# Changing a minibinder against a Nocardioides RidA family protein

The target is a RidA family protein from Nocardioides.

Target sequence: MPREAITGDVPVSHLPFSPAIRAGDFIFVSGQASVDDTGAYVEEDFAGEMERSLANVARILEAAGASMDDIVQVRSFLGDMAYRDEYNRLYPQYFKAAPLPARTTVAGGIGALKYEVDVVAYRPVQADG

Starting binder sequence: NELLRLANRIYSQFLDAYAAADGAEDPRETKLRVAKYALFRLDFLWSRVEDEDDDDEDIAEFKRAVREYKRRIREAIRELQ

Modelled complex:
Amino acid sequence: MPREAITGDVPVSHLPFSPAIRAGDFIFVSGQASVDDTGAYVEEDFAGEMERSLANVARILEAAGASMDDIVQVRSFLGDMAYRDEYNRLYPQYFKAAPLPARTTVAGGIGALKYEVDVVAYRPVQADG
Amino acid sequence: NELLRLANRIYSQFLDAYAAADGAEDPRETKLRVAKYALFRLDFLWSRVEDEDDDDEDIAEFKRAVREYKRRIREAIRELQ
């Protein structure tokens, strides 16, 4: 099954990874955080970092011809477990379409960031389109 | 009103980045990219309440702010043309 990197209007990175990879009908999105379009960290409160991180995911999915509704797996990383209640309160505003994605939530491992997220989307490629 | 606070922050960040773009290698292209990014972020924020009833005053106020900010950003884009 051929793989291809998602290109175009996606965050720029000089680190050794792709912003996203499509493998068949699935799109794998690298961990996104509260960074601006130059890749610089923008520190905000938890809600702000979560919003920007998920906006970055949505931007990458759009470049891949997909949307947030195509997400089938969400892995969220919280900078501190104290954010869990706020994360769970905000989460339904971003993930509305049933069935909801599979979900894992982990605390730690993200340095000074308050939120980071990676996702897998399912979006069949249409022949001829 | 958390949504309004976020919309205001997005617009403020746009203004700062747009002004900073005067110092970029290609100011016009950088300004266009900054403006399109801000529009994308406002649209993404809007999608959280797109289906909500406007009878909620917090939501109505948020939507008015987003409409006005998008109008201003689109005007800035036109002035680059």

All structures and binding outcomes here are computational estimates, and none has been measured.

## R5G and R41Y

What happens when binder R5, in helix 1, becomes glycine and R41, in helix 2, becomes tyrosine?

Result: Predicted affinity falls. G5 cannot keep the salt bridge to target D45. Y41 removes a positive charge beside target R52 and reaches target A55 and N56, but binder Y37 loses its hydrogen bond to R52. Either change could be responsible, and the starting design remains the incumbent.

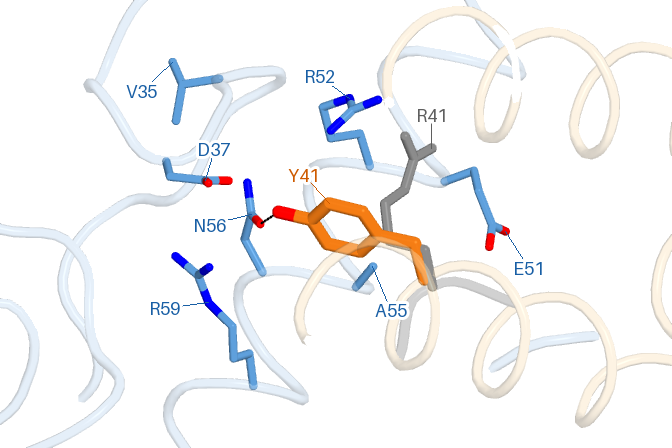
R41Y, with the old side chain gray, the new one orange and target residues, including R52, A55 and N56, blue. Dashes in these pictures mark polar contacts in a single prediction; a bond that most other predictions lack is treated as absent in the text.

## F40T and S47D

How does helix 2 fare with threonine at 40 and aspartate at 47?

Result: The pair is predicted to be harmless. F40's packing against target A55, A58 and R59 disappears, as does S47's backbone hydrogen bond to target K96. New contacts from binder E2, L3 and L6 may compensate. The incumbent stays.

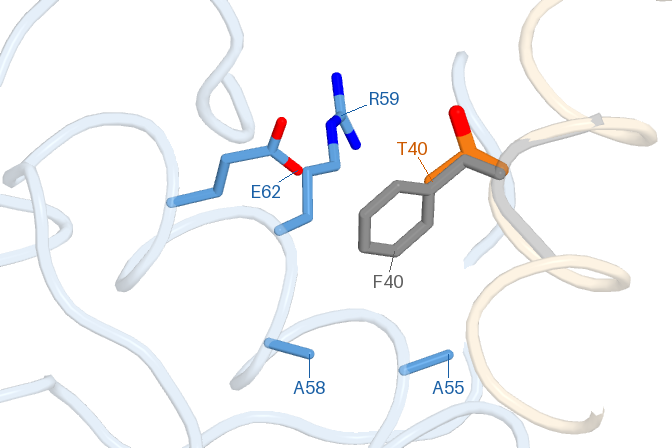
F40T beside target A55, A58 and R59.

## Y37R and F40T

What if F40T is paired with arginine at binder position 37?

Result: This variant is expected to be a weaker binder. Y37 hydrogen-bonded to target R52 and lay against R59. The arginine gains a salt bridge to target D37, but binder R33 loses its own, and the new charge sits near R59. Since F40T was tolerated in another pairing, suspicion leans toward Y37R.

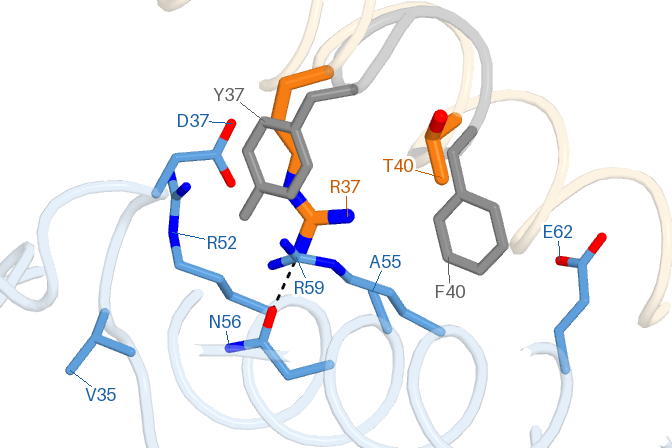
Y37R and F40T near target D37, R52, N56 and R59.

## R9Y and F44Y

What do tyrosines do at binder positions 9 and 44, one on each of the first two helices?

Result: Predicted affinity falls sharply, and the model cannot place the binder reliably. R9 formed salt bridges with target E44 and D45, while F44 nestled among target E51, L54, A55, A58, M68 and Y94. Losing the charge or pushing a hydroxyl into that largely nonpolar patch could each be costly.

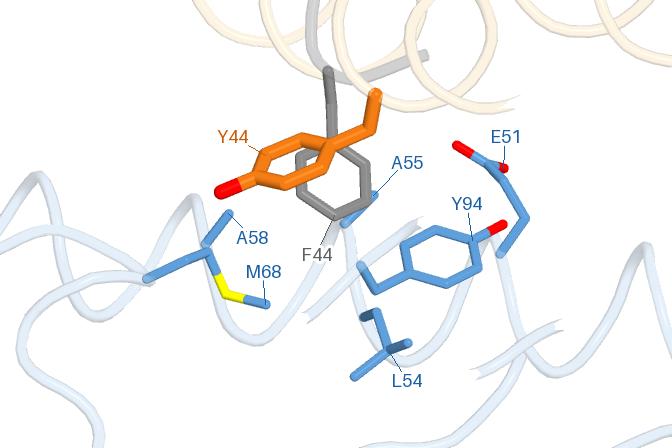
F44Y among target L54, A55, A58, M68 and Y94.

## Q13I

How does isoleucine compare with glutamine at position 13 of helix 1?

Result: The change is expected to reduce affinity. Q13 hydrogen-bonded to target E44 and R52, whereas isoleucine only rests against E44. An amide can donate and accept hydrogen bonds, which probably suits a spot between opposite charges.

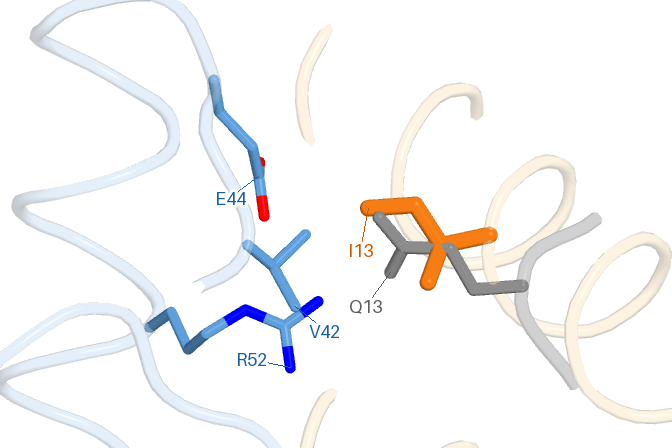
Q13I near target V42, E44 and R52.

## Y37T and L45N

What follows from putting two small polar residues into helix 2?

Result: By the model, the variant is far less likely to bind, and its position is uncertain. Threonine probably cannot reach target R52 and R59 as Y37 did, and asparagine replaces a leucine that packed against target E51. Both also favor helices less.

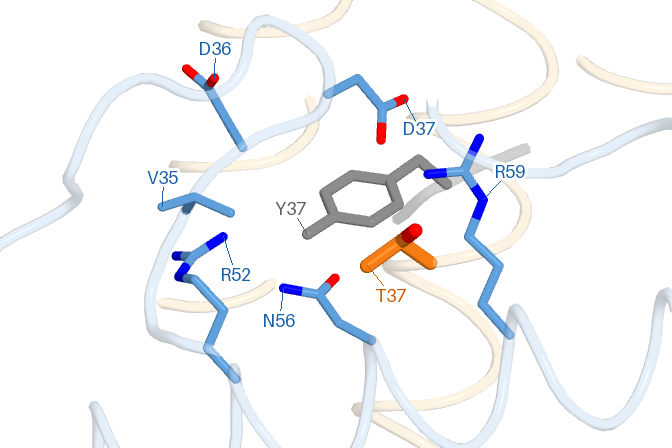
Y37T near target D37, R52 and R59.

## R41D and F44M

How does the binder respond to aspartate at 41 and methionine at 44?

Result: The pair is predicted to be very harmful, leaving no dependable pose. Aspartate might seem a better neighbor for target R52, but it is much shorter than the arginine that packed there. Methionine is nonpolar yet lacks F44's flat ring. Their effects cannot be separated.

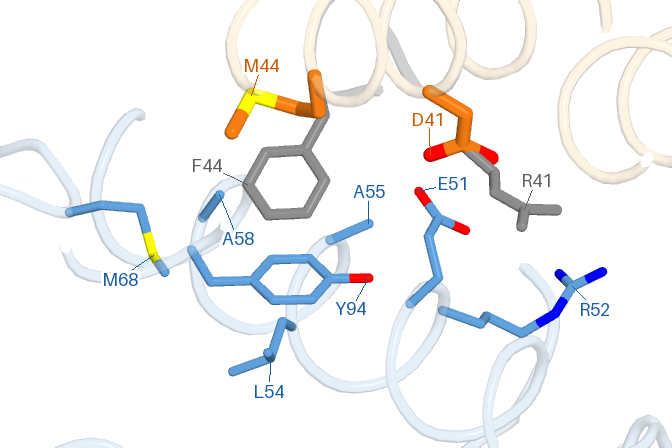
F44M and R41D, laid onto the earlier design's pose, near target R52, L54, M68 and Y94.

## R9K and F44D

What about lysine at binder position 9 together with aspartate at 44?

Result: A much weaker binder is expected, with no trustworthy placement. Lysine keeps the charge that R9 offered target E44 and D45. Aspartate is the likelier culprit, since it would put a charge against nonpolar target L54 and M68, though it is not tested alone.

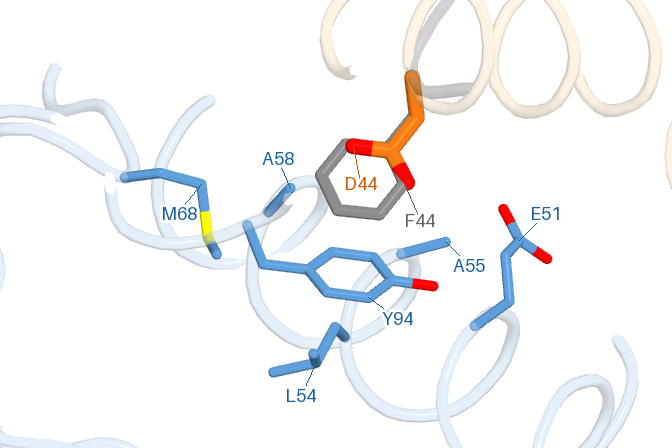
F44D, laid onto the earlier design's pose, near target L54, M68 and Y94.

## L6S

What does shrinking L6 in helix 1 to serine do?

Result: Predicted affinity holds about level. L6 only grazed target G48 and E51, so there seems little to lose, although binder R9 also drops its salt bridge to target D45. The incumbent is kept.

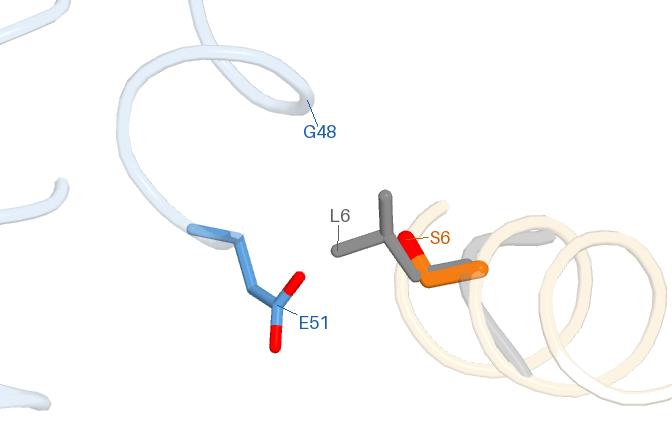
L6S beside target G48 and E51.

## Y37F

What happens when binder Y37 loses only its hydroxyl?

Result: The change is predicted to be harmless. The hydrogen bond to target R52 goes, but the ring still lies against target R59, suggesting that the ring matters more than the hydroxyl. The incumbent retains tyrosine.

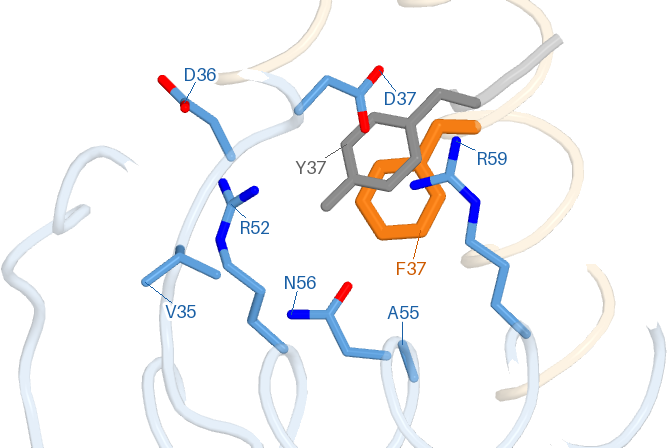
Y37F near target R52 and R59.

## Q13R and Y37V

How do arginine at binder position 13 and valine at 37 fare together?

Result: They are expected to reduce affinity greatly, and no reliable pose emerges. Arginine could pair with target E44 but might repel R52, Q13's other partner. Valine gives up the ring that met target R59. Either could contribute.

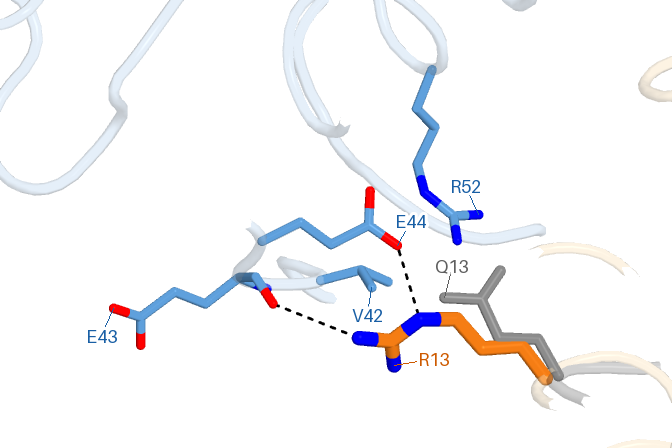
Q13R near target E44 and R52.

## S47Y

What does tyrosine do in place of S47 on helix 2?

Result: The variant is about as likely to bind, by the model. Y47 keeps the backbone hydrogen bond to target K96, packs against that residue and hydrogen-bonds to target D69. These additions bring no evident gain, and the incumbent stands.

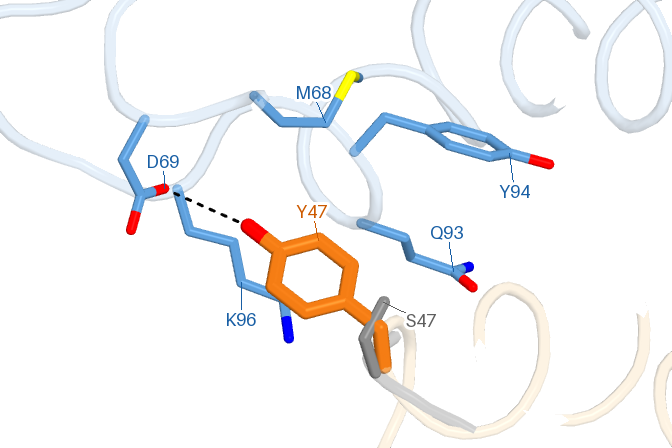
S47Y beside target D69 and K96.

## F40Y and R48K

What comes of two chemically conservative changes in helix 2?

Result: Predicted affinity drops steeply, and the pose becomes uncertain. F40Y adds a hydroxyl to the ring that covered target A55, A58 and R59. Lysine keeps R48's charge but lacks the flat guanidinium group that could hydrogen-bond to target Q93 and Y94. Neither change can be blamed alone.

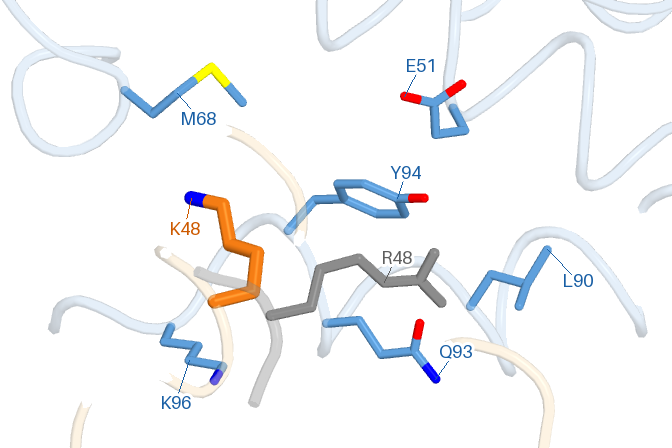
R48K near target Q93, Y94 and K96.

## R33G and R48N

What if two helix 2 arginines become glycine and asparagine?

Result: This is predicted to be highly harmful, with no convincing complex. Glycine removes R33's salt bridge to target D37 and may loosen the helix. Asparagine is short and polar, perhaps a poor substitute for R48's packing against target Q93 and Y94.

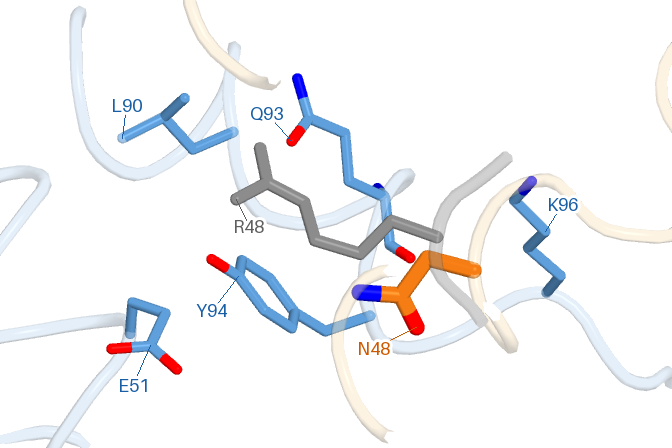
R48N near target Q93, Y94 and K96.

## D43N

What is the effect of turning D43 in helix 2 into its neutral amide?

Result: Predicted affinity rises. Neither side chain touches the target steadily, and although binder L6 now packs against target E51, the contacts do not really explain the gain. Removing a negative charge might help with this acidic target. D43N is carried forward in the new incumbent.

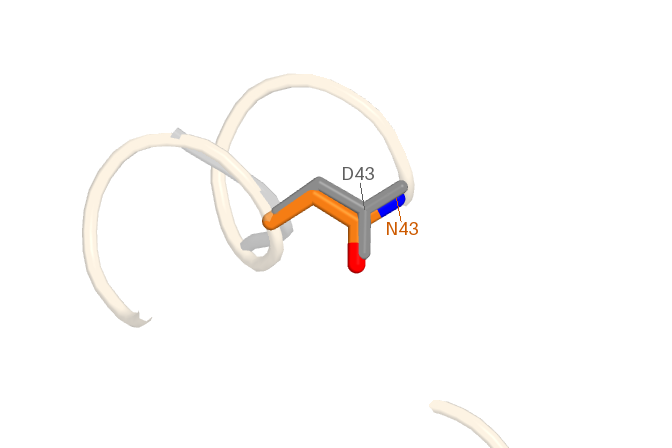
D43N, with no target residue close enough to be drawn.

## D22E and R48L

How does the new incumbent take glutamate at 22, in helix 1, and leucine at 48?

Result: Expected affinity is essentially unchanged. Position 22 makes no lasting target contact. Leucine gives up R48's salt bridge to target E51 and hydrogen bonds to Q93 and Y94, but keeps the Y94 packing and the backbone bond to K96. New salt bridges, from binder R41 to target E51 and binder E52 to target K96, may compensate. Neither change is kept.

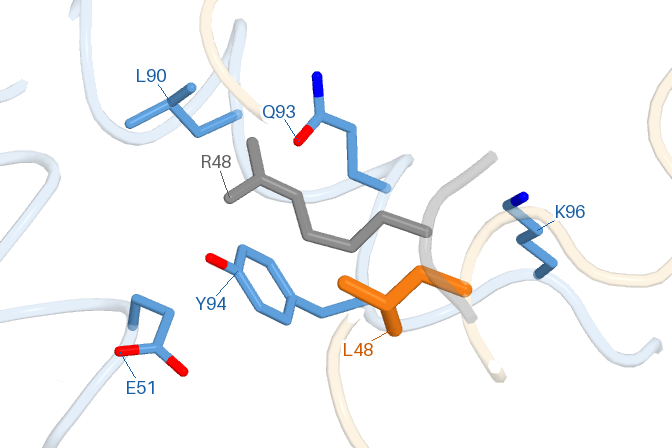
R48L near target E51, Q93, Y94 and K96.

## Y37E and R48Y

What do glutamate at binder position 37 and tyrosine at 48 do?

Result: The variant is expected to be a far weaker binder. E37 forms a salt bridge with target R59 but loses the ring's contacts with target D37 and R52. Y48 still meets target Y94 and K96 but gives up E51 and Q93. The new charge pair apparently cannot offset the losses.

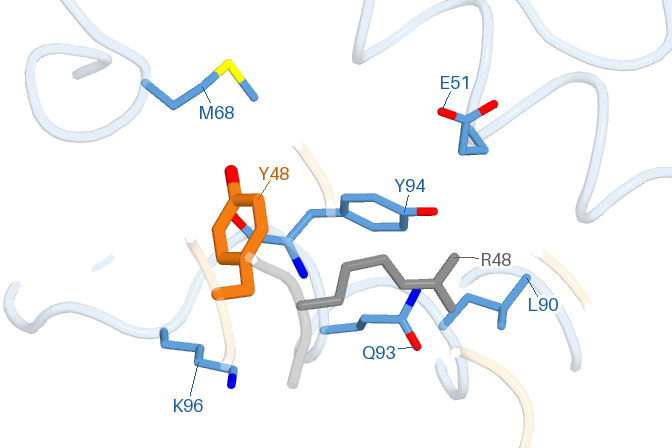
R48Y near target E51, Q93, Y94 and K96.

## L6Y

What does enlarging binder L6 to tyrosine do?

Result: The model rates binding as less likely. Y6 trades packing against target E51 for contacts with target D45, A47 and G48, while binder R9 stops packing against target E44. Since serine was tolerated, the added bulk may be nudging helix 1 out of place.

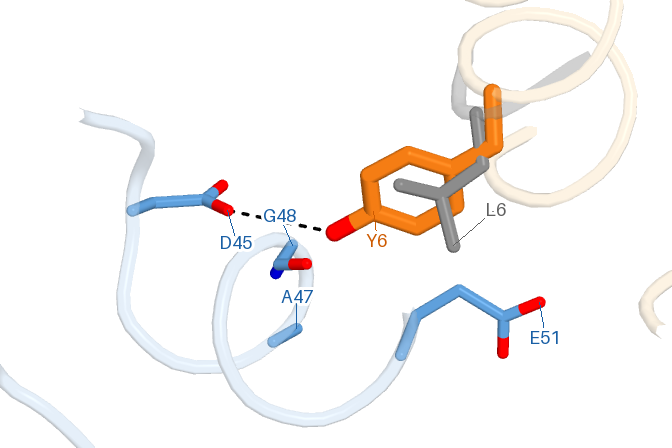
L6Y near target D45, A47, G48 and E51.

## R48L and E68P

What if R48L is paired with proline at position 68, in helix 3?

Result: The pair is expected to enhance affinity and becomes the incumbent. L48 again keeps contact with target Y94 and K96, while binder R41 takes over the salt bridge to target E51. Position 68 has no steady target contact. R48L was neutral alongside D22E, so proline may help indirectly, through shape or lost charge, but neither change is isolated.

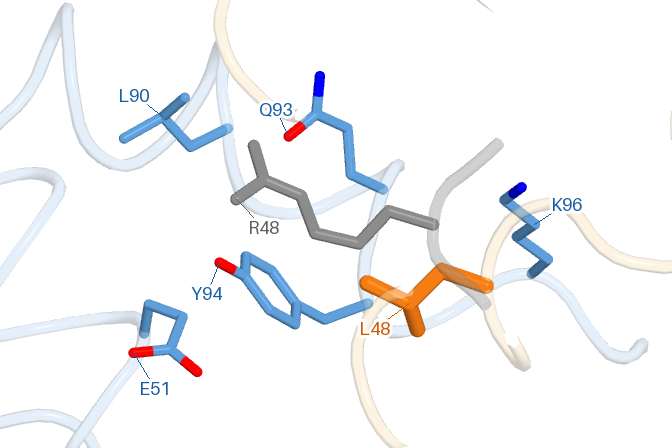
R48L beside target E51, Y94 and K96.

## The resulting design

The best design carries D43N, R48L and E68P, and is predicted to bind far better than the start, with a confidently modelled interface.

Final binder sequence: NELLRLANRIYSQFLDAYAAADGAEDPRETKLRVAKYALFRLNFLWSLVEDEDDDDEDIAEFKRAVRPYKRRIREAIRELQ

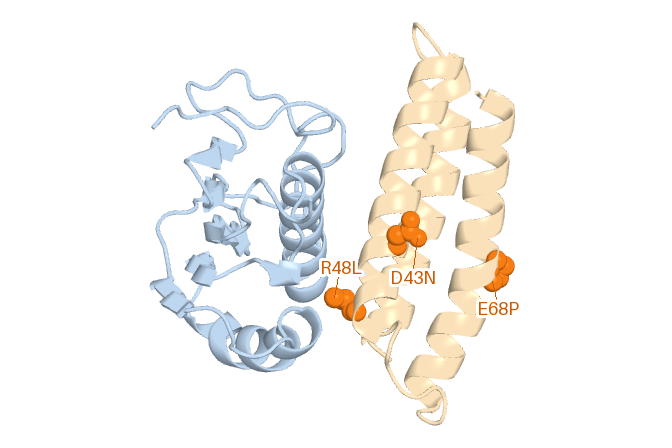
The final complex, with the target pale blue, the binder pale orange and side chains that differ from the start as orange spheres.

## What this target wants from a binder

The predictions favor phenylalanine at binder position 44, set against target L54, A55, A58, M68 and Y94. Every variant replacing it loses its pose, though each carries a second change. At 37 they favor an aromatic ring, and at 48 arginine or leucine against target Y94. Other residues tried at these two positions fare worse, again always in pairs.

Around this core, the modelled interface pairs binder R5, R9, R33 and R41 with the target's acidic D45, E44, D37 and E51, and binder E52 with target K96. Glutamine at 13 appears to suit the gap between target E44 and R52. Binder positions 40 and 47 seem more forgiving.

The predictions argue against tyrosine at 6, isoleucine at 13, and assuming that extra contacts mean tighter binding. They also favor looking beyond the contact surface, since neutral asparagine at 43 helps without steadily touching the target.